# A helical minibinder on the strands of a DUF1486 family protein

A tyrosine stands out at this site on a DUF1486 family protein, lying on a strand where several side chains of a 65-residue minibinder converge.

Target sequence: MTDYAERVHEYYDAVDADRIDDLLDLFADDVVYDRPGQPPIEGKAELEAFYREGRPLEDGSHTVHDVLVDGSRAAVRGTFSGVQDGEDVEFGFADVHVFEDGRIAERYTYTDRDTV

Starting binder: SEEEDSLTEEEIEERRKRLEEFLPFVYRIREKYAGKESSSKKGKRDEILAELAEMVERALEKLPQ

The two are predicted to dock like this:
Amino acid sequence: MTDYAERVHEYYDAVDADRIDDLLDLFADDVVYDRPGQPPIEGKAELEAFYREGRPLEDGSHTVHDVLVDGSRAAVRGTFSGVQDGEDVEFGFADVHVFEDGRIAERYTYTDRDTV
Amino acid sequence: SEEEDSLTEEEIEERRKRLEEFLPFVYRIREKYAGKESSSKKGKRDEILAELAEMVERALEKLPQ
Repeated sequence: MTDYAERVHEYYDAVDADRIDDLLDLFADDVVYDRPGQPPIEGKAELEAFYREGRPLEDGSHTVHDVLVDGSRAAVRGTFSGVQDGEDVEFGFADVHVFEDGRIAERYTYTDRDTV
Repeated sequence: SEEEDSLTEEEIEERRKRLEEFLPFVYRIREKYAGKESSSKKGKRDEILAELAEMVERALEKLPQ
């Protein structure tokens, strides 16, 4: 219970700090990451390529407003601030993290804009 | 229970305010995606959003009065 909330905070800390190896260690090998407007990312190899090279958001900072844990799921509401295609962006998001064996097996991102 | 006696009224109210912001945000997200043409992947996303709404609703219902 408290471990899942801590895991979620570790995710945002690692991604904001560009600590990609620490970030990847939070995920299951067969992870599915589903984002609006994009095909899902499947498996840790695709996930690694996404975070190292394919991520559209740069210089990002996540502000976590709420974390809610219910069973094996942790839900987050927050605000992202960063850069996309050379322009400053800011948007609200909700993330759902589904845990299996202490690792993120499924991740879903929703935003208040048209794309991730 | 003695465990619930550890929460102050201020802590309960702060949690209530956060959840009362979370729930309408989830409903706005659901409405945003509801007008798009359905697909197999969109059906899963709608299911997850419905479950997220239920998670937030349950958390609000569990708060002490």

That tyrosine is the target's Tyr110. The binder's second and third helices lie across it and the neighbouring strands, where nonpolar side chains mix with charged ones such as the target's Asp34, Asp66 and Arg77. Every structure here, and every rise, fall or lack of change in binding, is a computed estimate rather than a measurement. Each round edits the parent, meaning the best binder so far.

## The edge near target Asp34

Round 1 makes Lys41Arg in helix 3, where the lysine rests against target Pro40. Computed binding goes up. The arginine keeps that contact and adds a salt bridge to target Asp34, while binder Arg45 gains hydrogen bonds to the target backbone at Asp34 and Thr109. Arginine's longer reach and broad charged tip probably suit this acidic edge. This design becomes the parent.

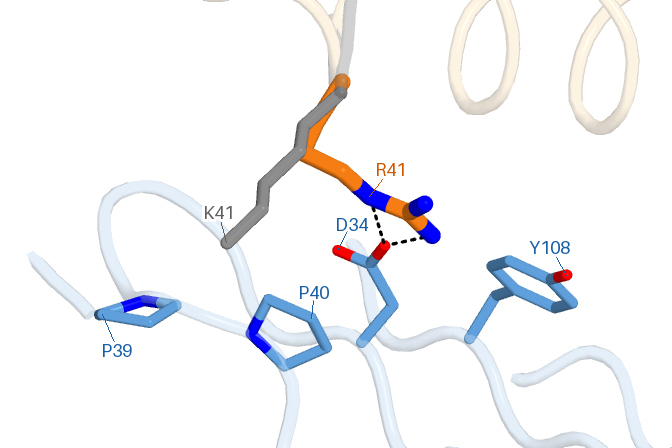
Lys41Arg near target Asp34, Pro40 and Tyr108, with the old side chain gray, the new one orange and target residues blue. These views use one predicted model apiece and draw its polar contacts as dashes; the text goes by what most predictions agree on, which may be fewer bonds.

## Across the strands, from target Asp66 to Asp112

Round 2 tries Phe22Ser/Lys44His/Leu52Met. Phe22, in helix 2, covers target Asp66, Leu68 and Ala75 through Arg77; in helix 3, Lys44 meets target Tyr108 and Leu52 meets Val96. Predicted affinity is lower. Ser22 hydrogen-bonds to target Asp66 and Arg77, His44 loses its hold, and Met52 shifts toward target Ala75, Arg77 and Ala94. Losing the ring's broad nonpolar cover is one plausible cause.

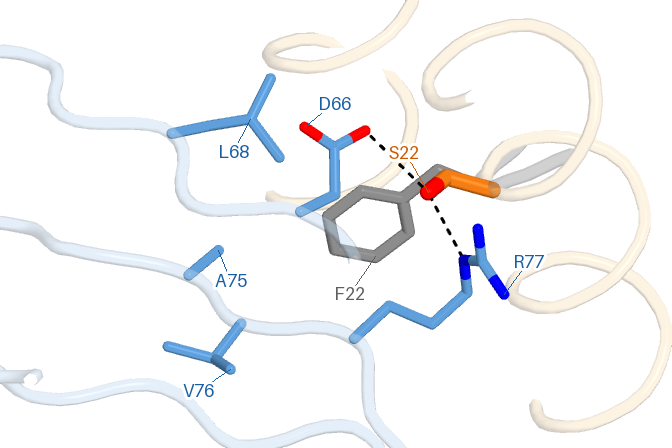
Phe22Ser beside target Asp66, Leu68, Ala75, Val76 and Arg77.

Round 3 combines Phe22Ser/Leu52Met/Arg58Lys, repeating two of those edits and changing a helix 3 arginine that pairs with target Asp70. Again computed binding goes down. Lys58 preserves the salt bridge, and Ser22 and Met52 behave as before, so suspicion falls on the shared edits.

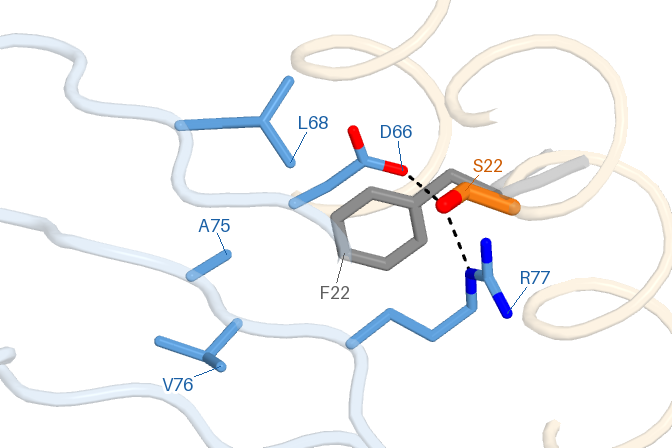
Phe22Ser with target Asp66, Leu68 and Ala75 through Arg77.

Round 4 changes helix 2 with Phe22Gln/Ile29Tyr/Tyr33Ser. Besides the Phe22 ring, this replaces Ile29, which lies on target Tyr110 through Asp112, and Tyr33, which touches target Pro36 and Tyr110 and bonds to the Thr111 backbone. The set is expected to hurt badly. Gln22 reaches only target Asp66 and Arg77, Tyr29 lets go of Asp112, and Ser33 has no lasting partner. Weakening separate patches together may explain the size of the drop.

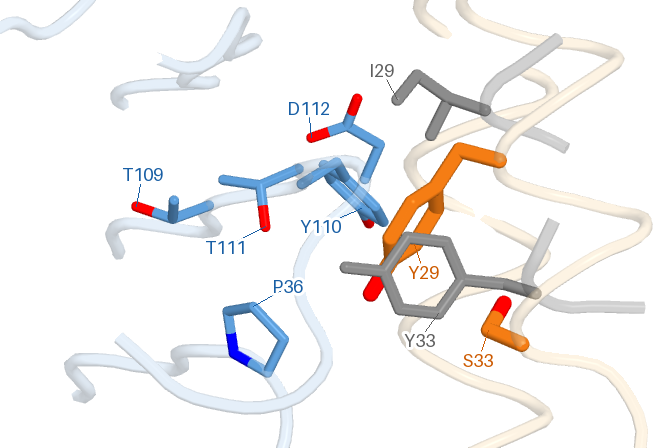
Ile29Tyr and Tyr33Ser near target Pro36 and Thr109 through Asp112.

Round 5 brings Lys17Arg/Arg28Lys/Ala34Met, at two helix 2 positions and one in the following loop, none in regular contact with the target. Predicted affinity is higher. Lys28 forms a salt bridge with target Asp112, while Arg17 and Met34 stay unengaged. Binder Tyr33 also gains a hydrogen bond to target Thr111, and Lys44 a salt bridge to Glu106, though Arg45 loses its bridge to Asp34. Lys28 is the likeliest contributor, but it is not tested alone. All three edits pass into the new parent.

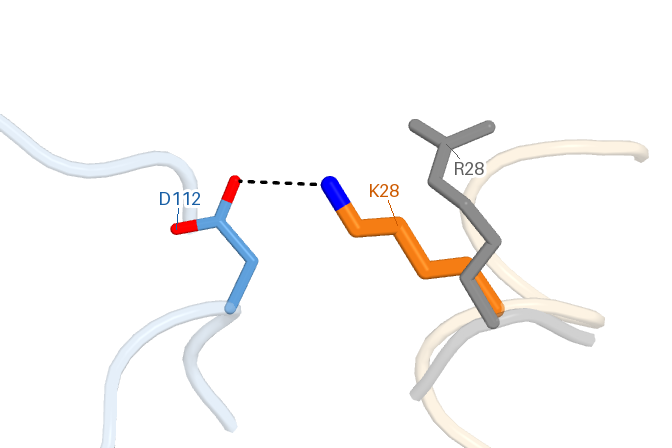
Arg28Lys beside target Asp112.

Round 6 tests Arg18Leu/Phe22Ser/Ala59Arg. Arg18, in helix 2, pairs with target Asp66 next to the Phe22 ring, and Ala59, in helix 3, touches target Leu68. Computed binding falls steeply. Leu18 only grazes the target, Ser22 again trades nonpolar cover for hydrogen bonds, and Arg59 sets a bulky charged group against Leu68. The last two changes look chemically unfavorable, though their shares cannot be separated.

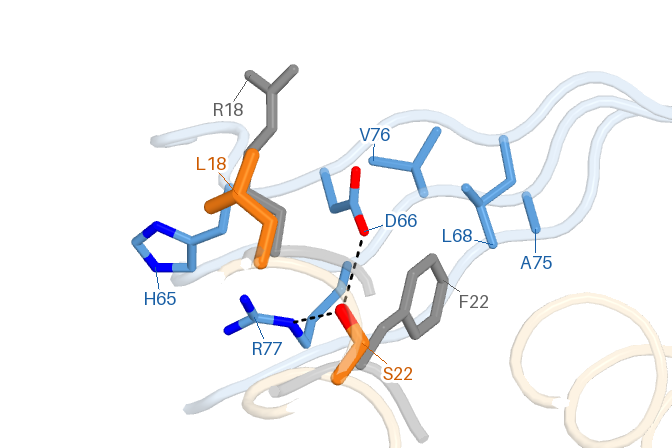
Phe22Ser and Arg18Leu near target His65, Asp66, Leu68 and Arg77.

Round 7 introduces Arg15Lys/Leu19Pro/Arg58Lys. In helix 2, Arg15 pairs with target Asp66 and bonds to the Val67 backbone, and Leu19 rests on Leu68; Arg58 pairs with target Asp70. Predicted affinity is much lower. Lys58 keeps its bridge, but Lys15 and Pro19 hardly reach the target. Proline lacks the backbone NH that a helix needs, so it may distort helix 2 as well as giving up Leu68.

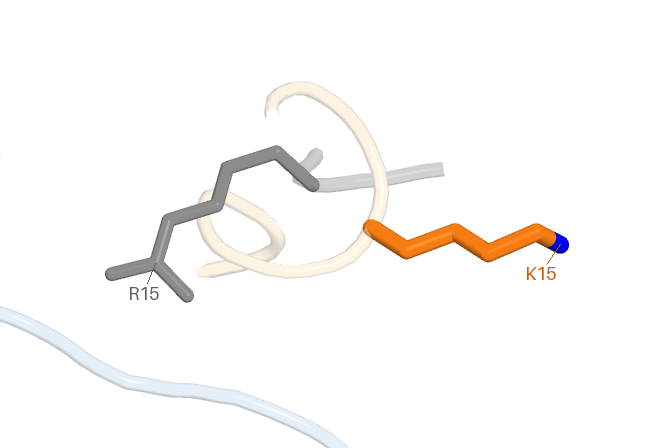
Arg15Lys, with the old binder laid onto the new pose and no target residue near enough to draw.

## The flanks at target Glu106 and Asp66

Round 8 isolates Lys44His. The parent's lysine lies against target Tyr108 and pairs with Glu106, although the like-charged Arg73 is close. This edit is expected to hurt. His44 hydrogen-bonds to target Glu106 and Tyr108, but the salt bridge is gone, and binder Arg45 loses its bonds to the target backbone at Asp34 and Thr109. A shorter, mostly neutral side chain seems a poorer partner for the glutamate.

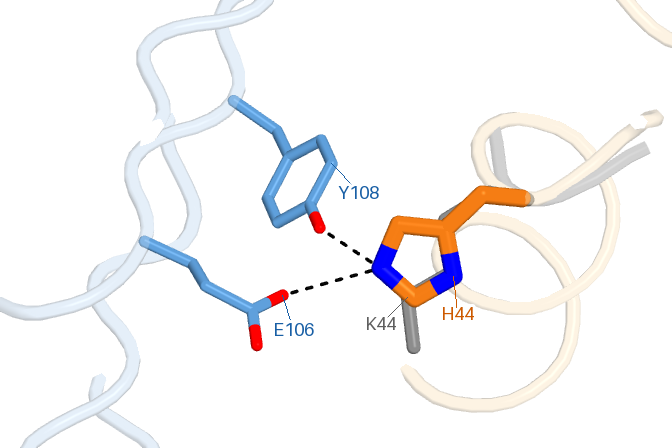
Lys44His beside target Glu106 and Tyr108.

Round 9 makes Arg15Lys alone, replacing the arginine that holds target Asp66 and the Val67 backbone. Computed binding is essentially unchanged, and the parent stays. Lys15 keeps neither contact, so both appear dispensable. That points toward Leu19Pro in round 7, without proving it.

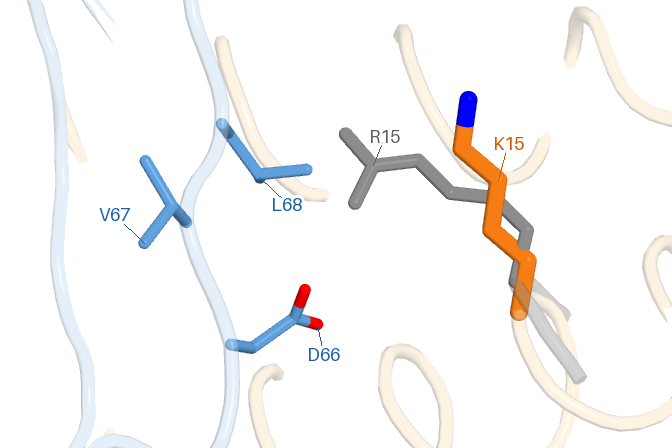
Arg15Lys near target Asp66, Val67 and Leu68.

## The central strands and the loop at target Pro36

Round 10 applies Phe22Tyr/Arg41Met/Leu52Lys, altering the ring over target Ala75 through Arg77, the partner of target Asp34, and the leucine on target Val96. Computed binding goes down sharply. Tyr22 and Lys52 both find hydrogen bonds to the target backbone, while Met41 touches target Val32, Asp34 and Pro40 without a salt bridge. Burying a hydroxyl and a charge on the strands may cost more than the new bonds repay, and the lost bridge may add to that.

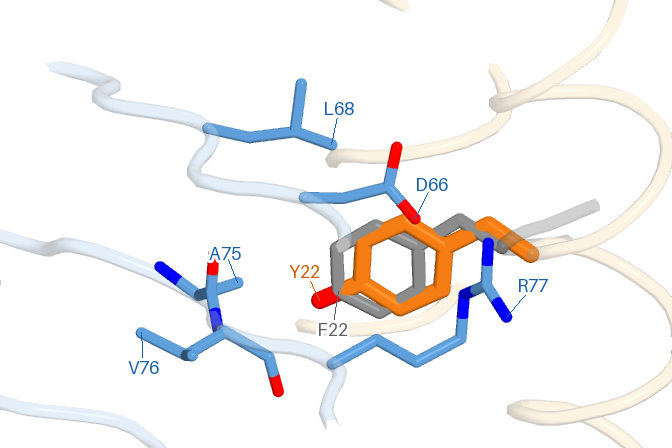
Phe22Tyr over target Asp66, Leu68, Ala75, Val76 and Arg77.

Round 11 uses Tyr33Val/Glu37Phe/Leu49Lys. Tyr33 spans target Pro36, Tyr110 and Thr111, the loop residue Glu37 brushes target Pro36, Gly37 and Tyr110, and Leu49 in helix 3 sits on Tyr110. The result is far lower predicted affinity. Val33 loses touch, Phe37 settles on target Gly37 through Pro39, and Lys49 brings a charge to Tyr110. Binder Lys28 and Ile29 also release target Asp112, suggesting that the fit of this whole region is disturbed.

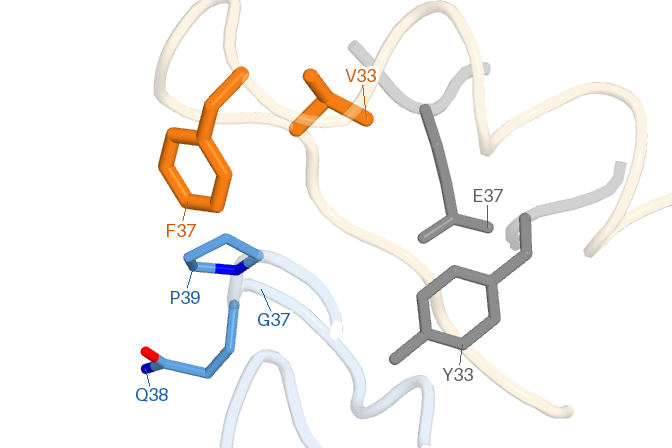
Tyr33Val and Glu37Phe near target Gly37, Gln38 and Pro39, with the old binder laid onto the new pose.

Round 12 takes Phe22Ser by itself, removing the ring from target Asp66, Ala75, Val76 and Arg77. Predicted affinity drops. Serine still hydrogen-bonds to Asp66 and Arg77 but no longer covers the strand. This edit alone is therefore enough for a loss, and the patch apparently values a broad nonpolar face above those bonds.

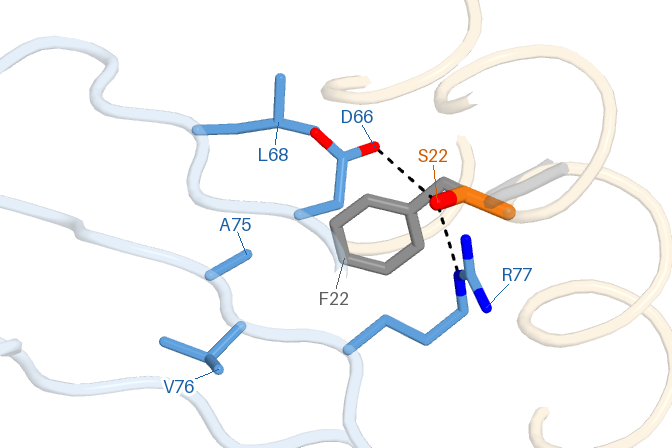
Phe22Ser alone, facing target Asp66, Leu68, Ala75, Val76 and Arg77.

## Around target Leu68 and Asp66

Round 13 makes Val56Ile, adding one carbon to a helix 3 residue that touches target Leu68. Computed binding goes down. Ile56 still meets Leu68, while farther away binder Lys32 and Tyr33 lose hydrogen bonds to target Thr111. Extra bulk might nudge the helices, but the local contacts do not explain the loss.

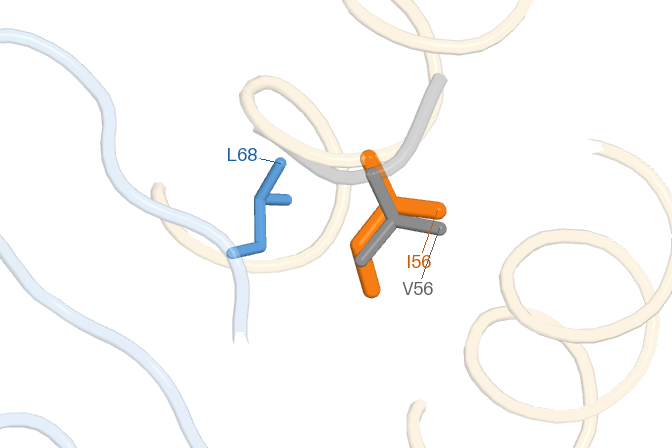
Val56Ile against target Leu68.

Round 14 separates out Arg18Leu, at the arginine that leans on target Asp66 and pairs with its charge. Predicted affinity stays about level, and the edit is not kept. Leucine retains the contact without the salt bridge, perhaps because binder Arg15 can still pair with Asp66. This edit alone does not account for round 6.

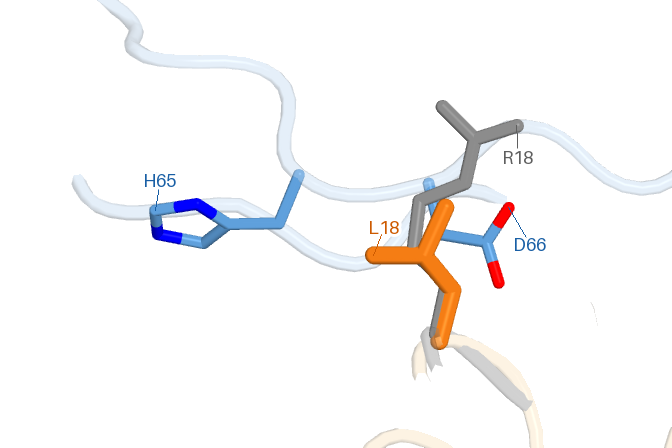
Arg18Leu beside target His65 and Asp66.

Round 15 joins Arg15Asn/Arg18His/Arg41Gly, replacing both arginines at target Asp66 and the one at target Asp34 and Pro40. Together they are expected to hurt greatly. Asn15 and Gly41 lose contact, while His18 touches Asp66 and bonds to the target's His65 backbone. Glycine both removes a salt bridge and tends to loosen helices, making it a likely culprit, though stripping both charges from around Asp66 could also matter.

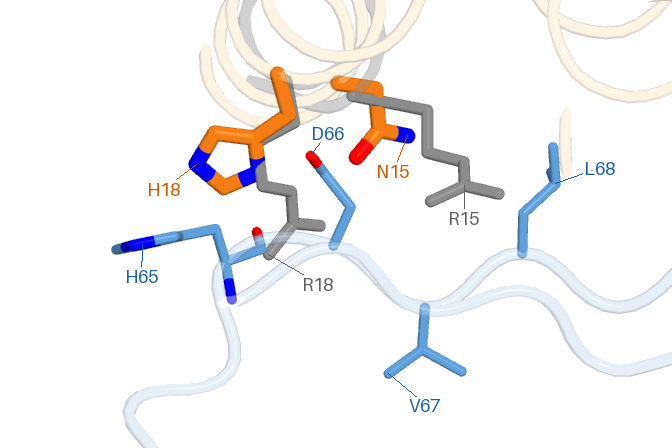
Arg18His and Arg15Asn near target His65 through Leu68.

## The rim of the site, at target Pro36, Asp66 and Thr111

Round 16 makes Glu37Val in the binder loop that skims target Pro36, Gly37 and Tyr110. Predicted affinity is lower. Valine makes firmer contact with Pro36, but binder Arg45 loses its contact with Tyr110 and its backbone partners at target Asp34 and Thr109, despite regaining a bridge to Asp34. The branched residue may reshape the loop at Arg45's expense.

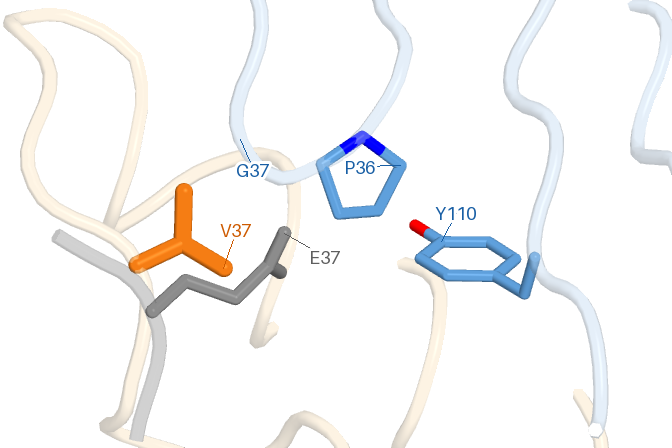
Glu37Val near target Pro36, Gly37 and Tyr110.

Round 17 tries Arg18Ala, cutting this partner of target Asp66 back to a methyl group. Computed binding holds steady, and the parent is retained. Alanine still touches Asp66. As with leucine, the missing salt bridge seems to cost little.

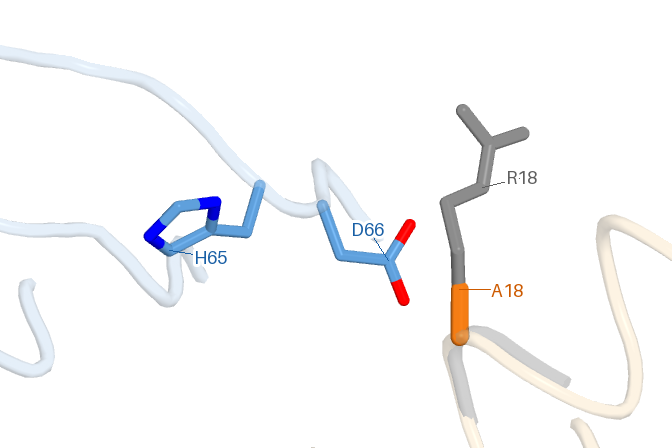
Arg18Ala beside target His65 and Asp66.

Round 18 makes Tyr33Glu, where the tyrosine touches target Pro36 and Tyr110 and hydrogen-bonds to Thr111. The edit is expected to hurt. Glu33 keeps only Tyr110, and binder Lys32 exchanges its bonds to the target backbone for a salt bridge with Asp114. Glutamate probably cannot replace a ring that both fills this space and donates a hydrogen bond.

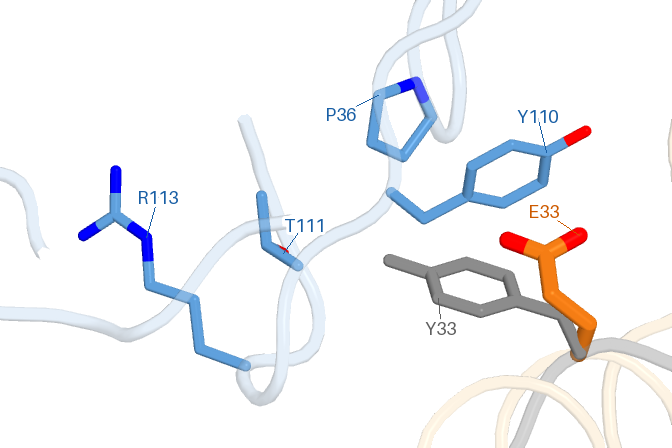
Tyr33Glu among target Pro36, Tyr110, Thr111 and Arg113.

Round 19 combines Phe22Leu/Tyr33Phe/Arg41Gln, changing the ring on the target's Ala75 strand, the hydrogen-bonding partner of target Thr111 and the charge at target Asp34. Computed binding goes down a long way. Leu22 reaches only target Arg77, Phe33 stays in place without hydrogen bonds, and Gln41 keeps only target Pro40. Each fairly conservative edit gives something up, and the losses plausibly accumulate.

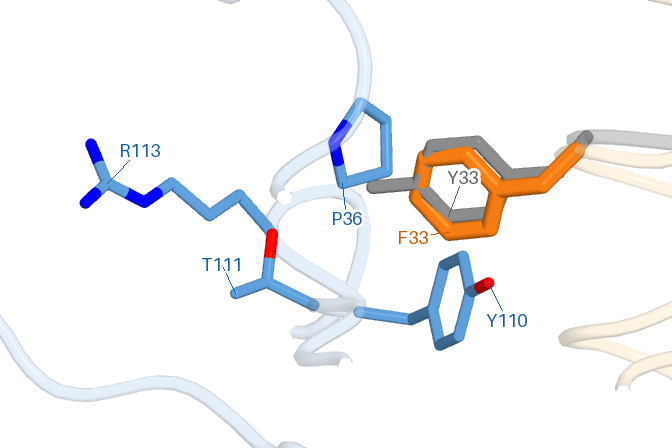
Tyr33Phe beside target Pro36, Tyr110, Thr111 and Arg113.

## What this target wants from a binder

The best design is the parent from round 5, carrying Lys17Arg/Arg28Lys/Ala34Met/Lys41Arg. Its predicted affinity is much higher than that of the starting binder, and its interface is modelled with confidence.

Final binder: SEEEDSLTEEEIEERRRRLEEFLPFVYKIREKYMGKESSSRKGKRDEILAELAEMVERALEKLPQ

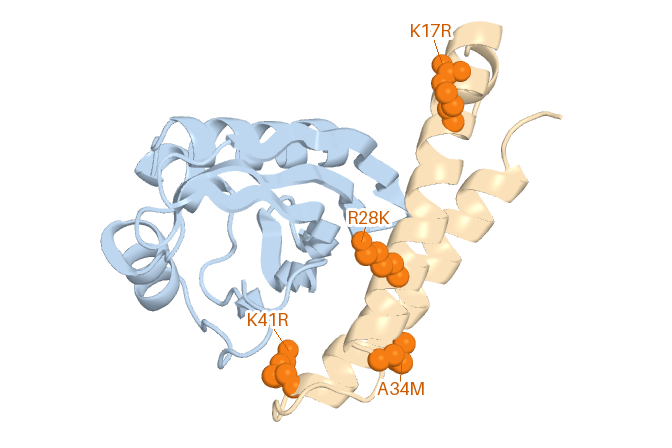
The final complex, with the target pale blue, the binder pale orange and side chains that differ from the start as orange spheres.

The predictions favor aromatic anchors on the binder's helix 2: phenylalanine at 22 over target Ala75 through Arg77, and tyrosine at 33 between target Pro36 and Thr111. Binder Leu19, Phe25, Ile29, Ile48, Leu49 and Leu52 complete the nonpolar face, though none is tested alone. At 56, valine is preferred to isoleucine.

Around that face, they favor positive side chains that reach the target's acids: Arg41 at Asp34, Lys44 at Glu106 and, less certainly, Lys28 at Asp112. Binder Arg45's bonds to the target backbone also look worth preserving. The binder's salt bridges to target Asp66 are more negotiable, since either Arg15 or Arg18 can be changed singly with little computed effect.

The predictions argue against small or polar replacements for the aromatic anchors, and against valine at loop position 37. From combined edits only, they also caution against charges in the nonpolar face and proline or glycine in the contacting helices.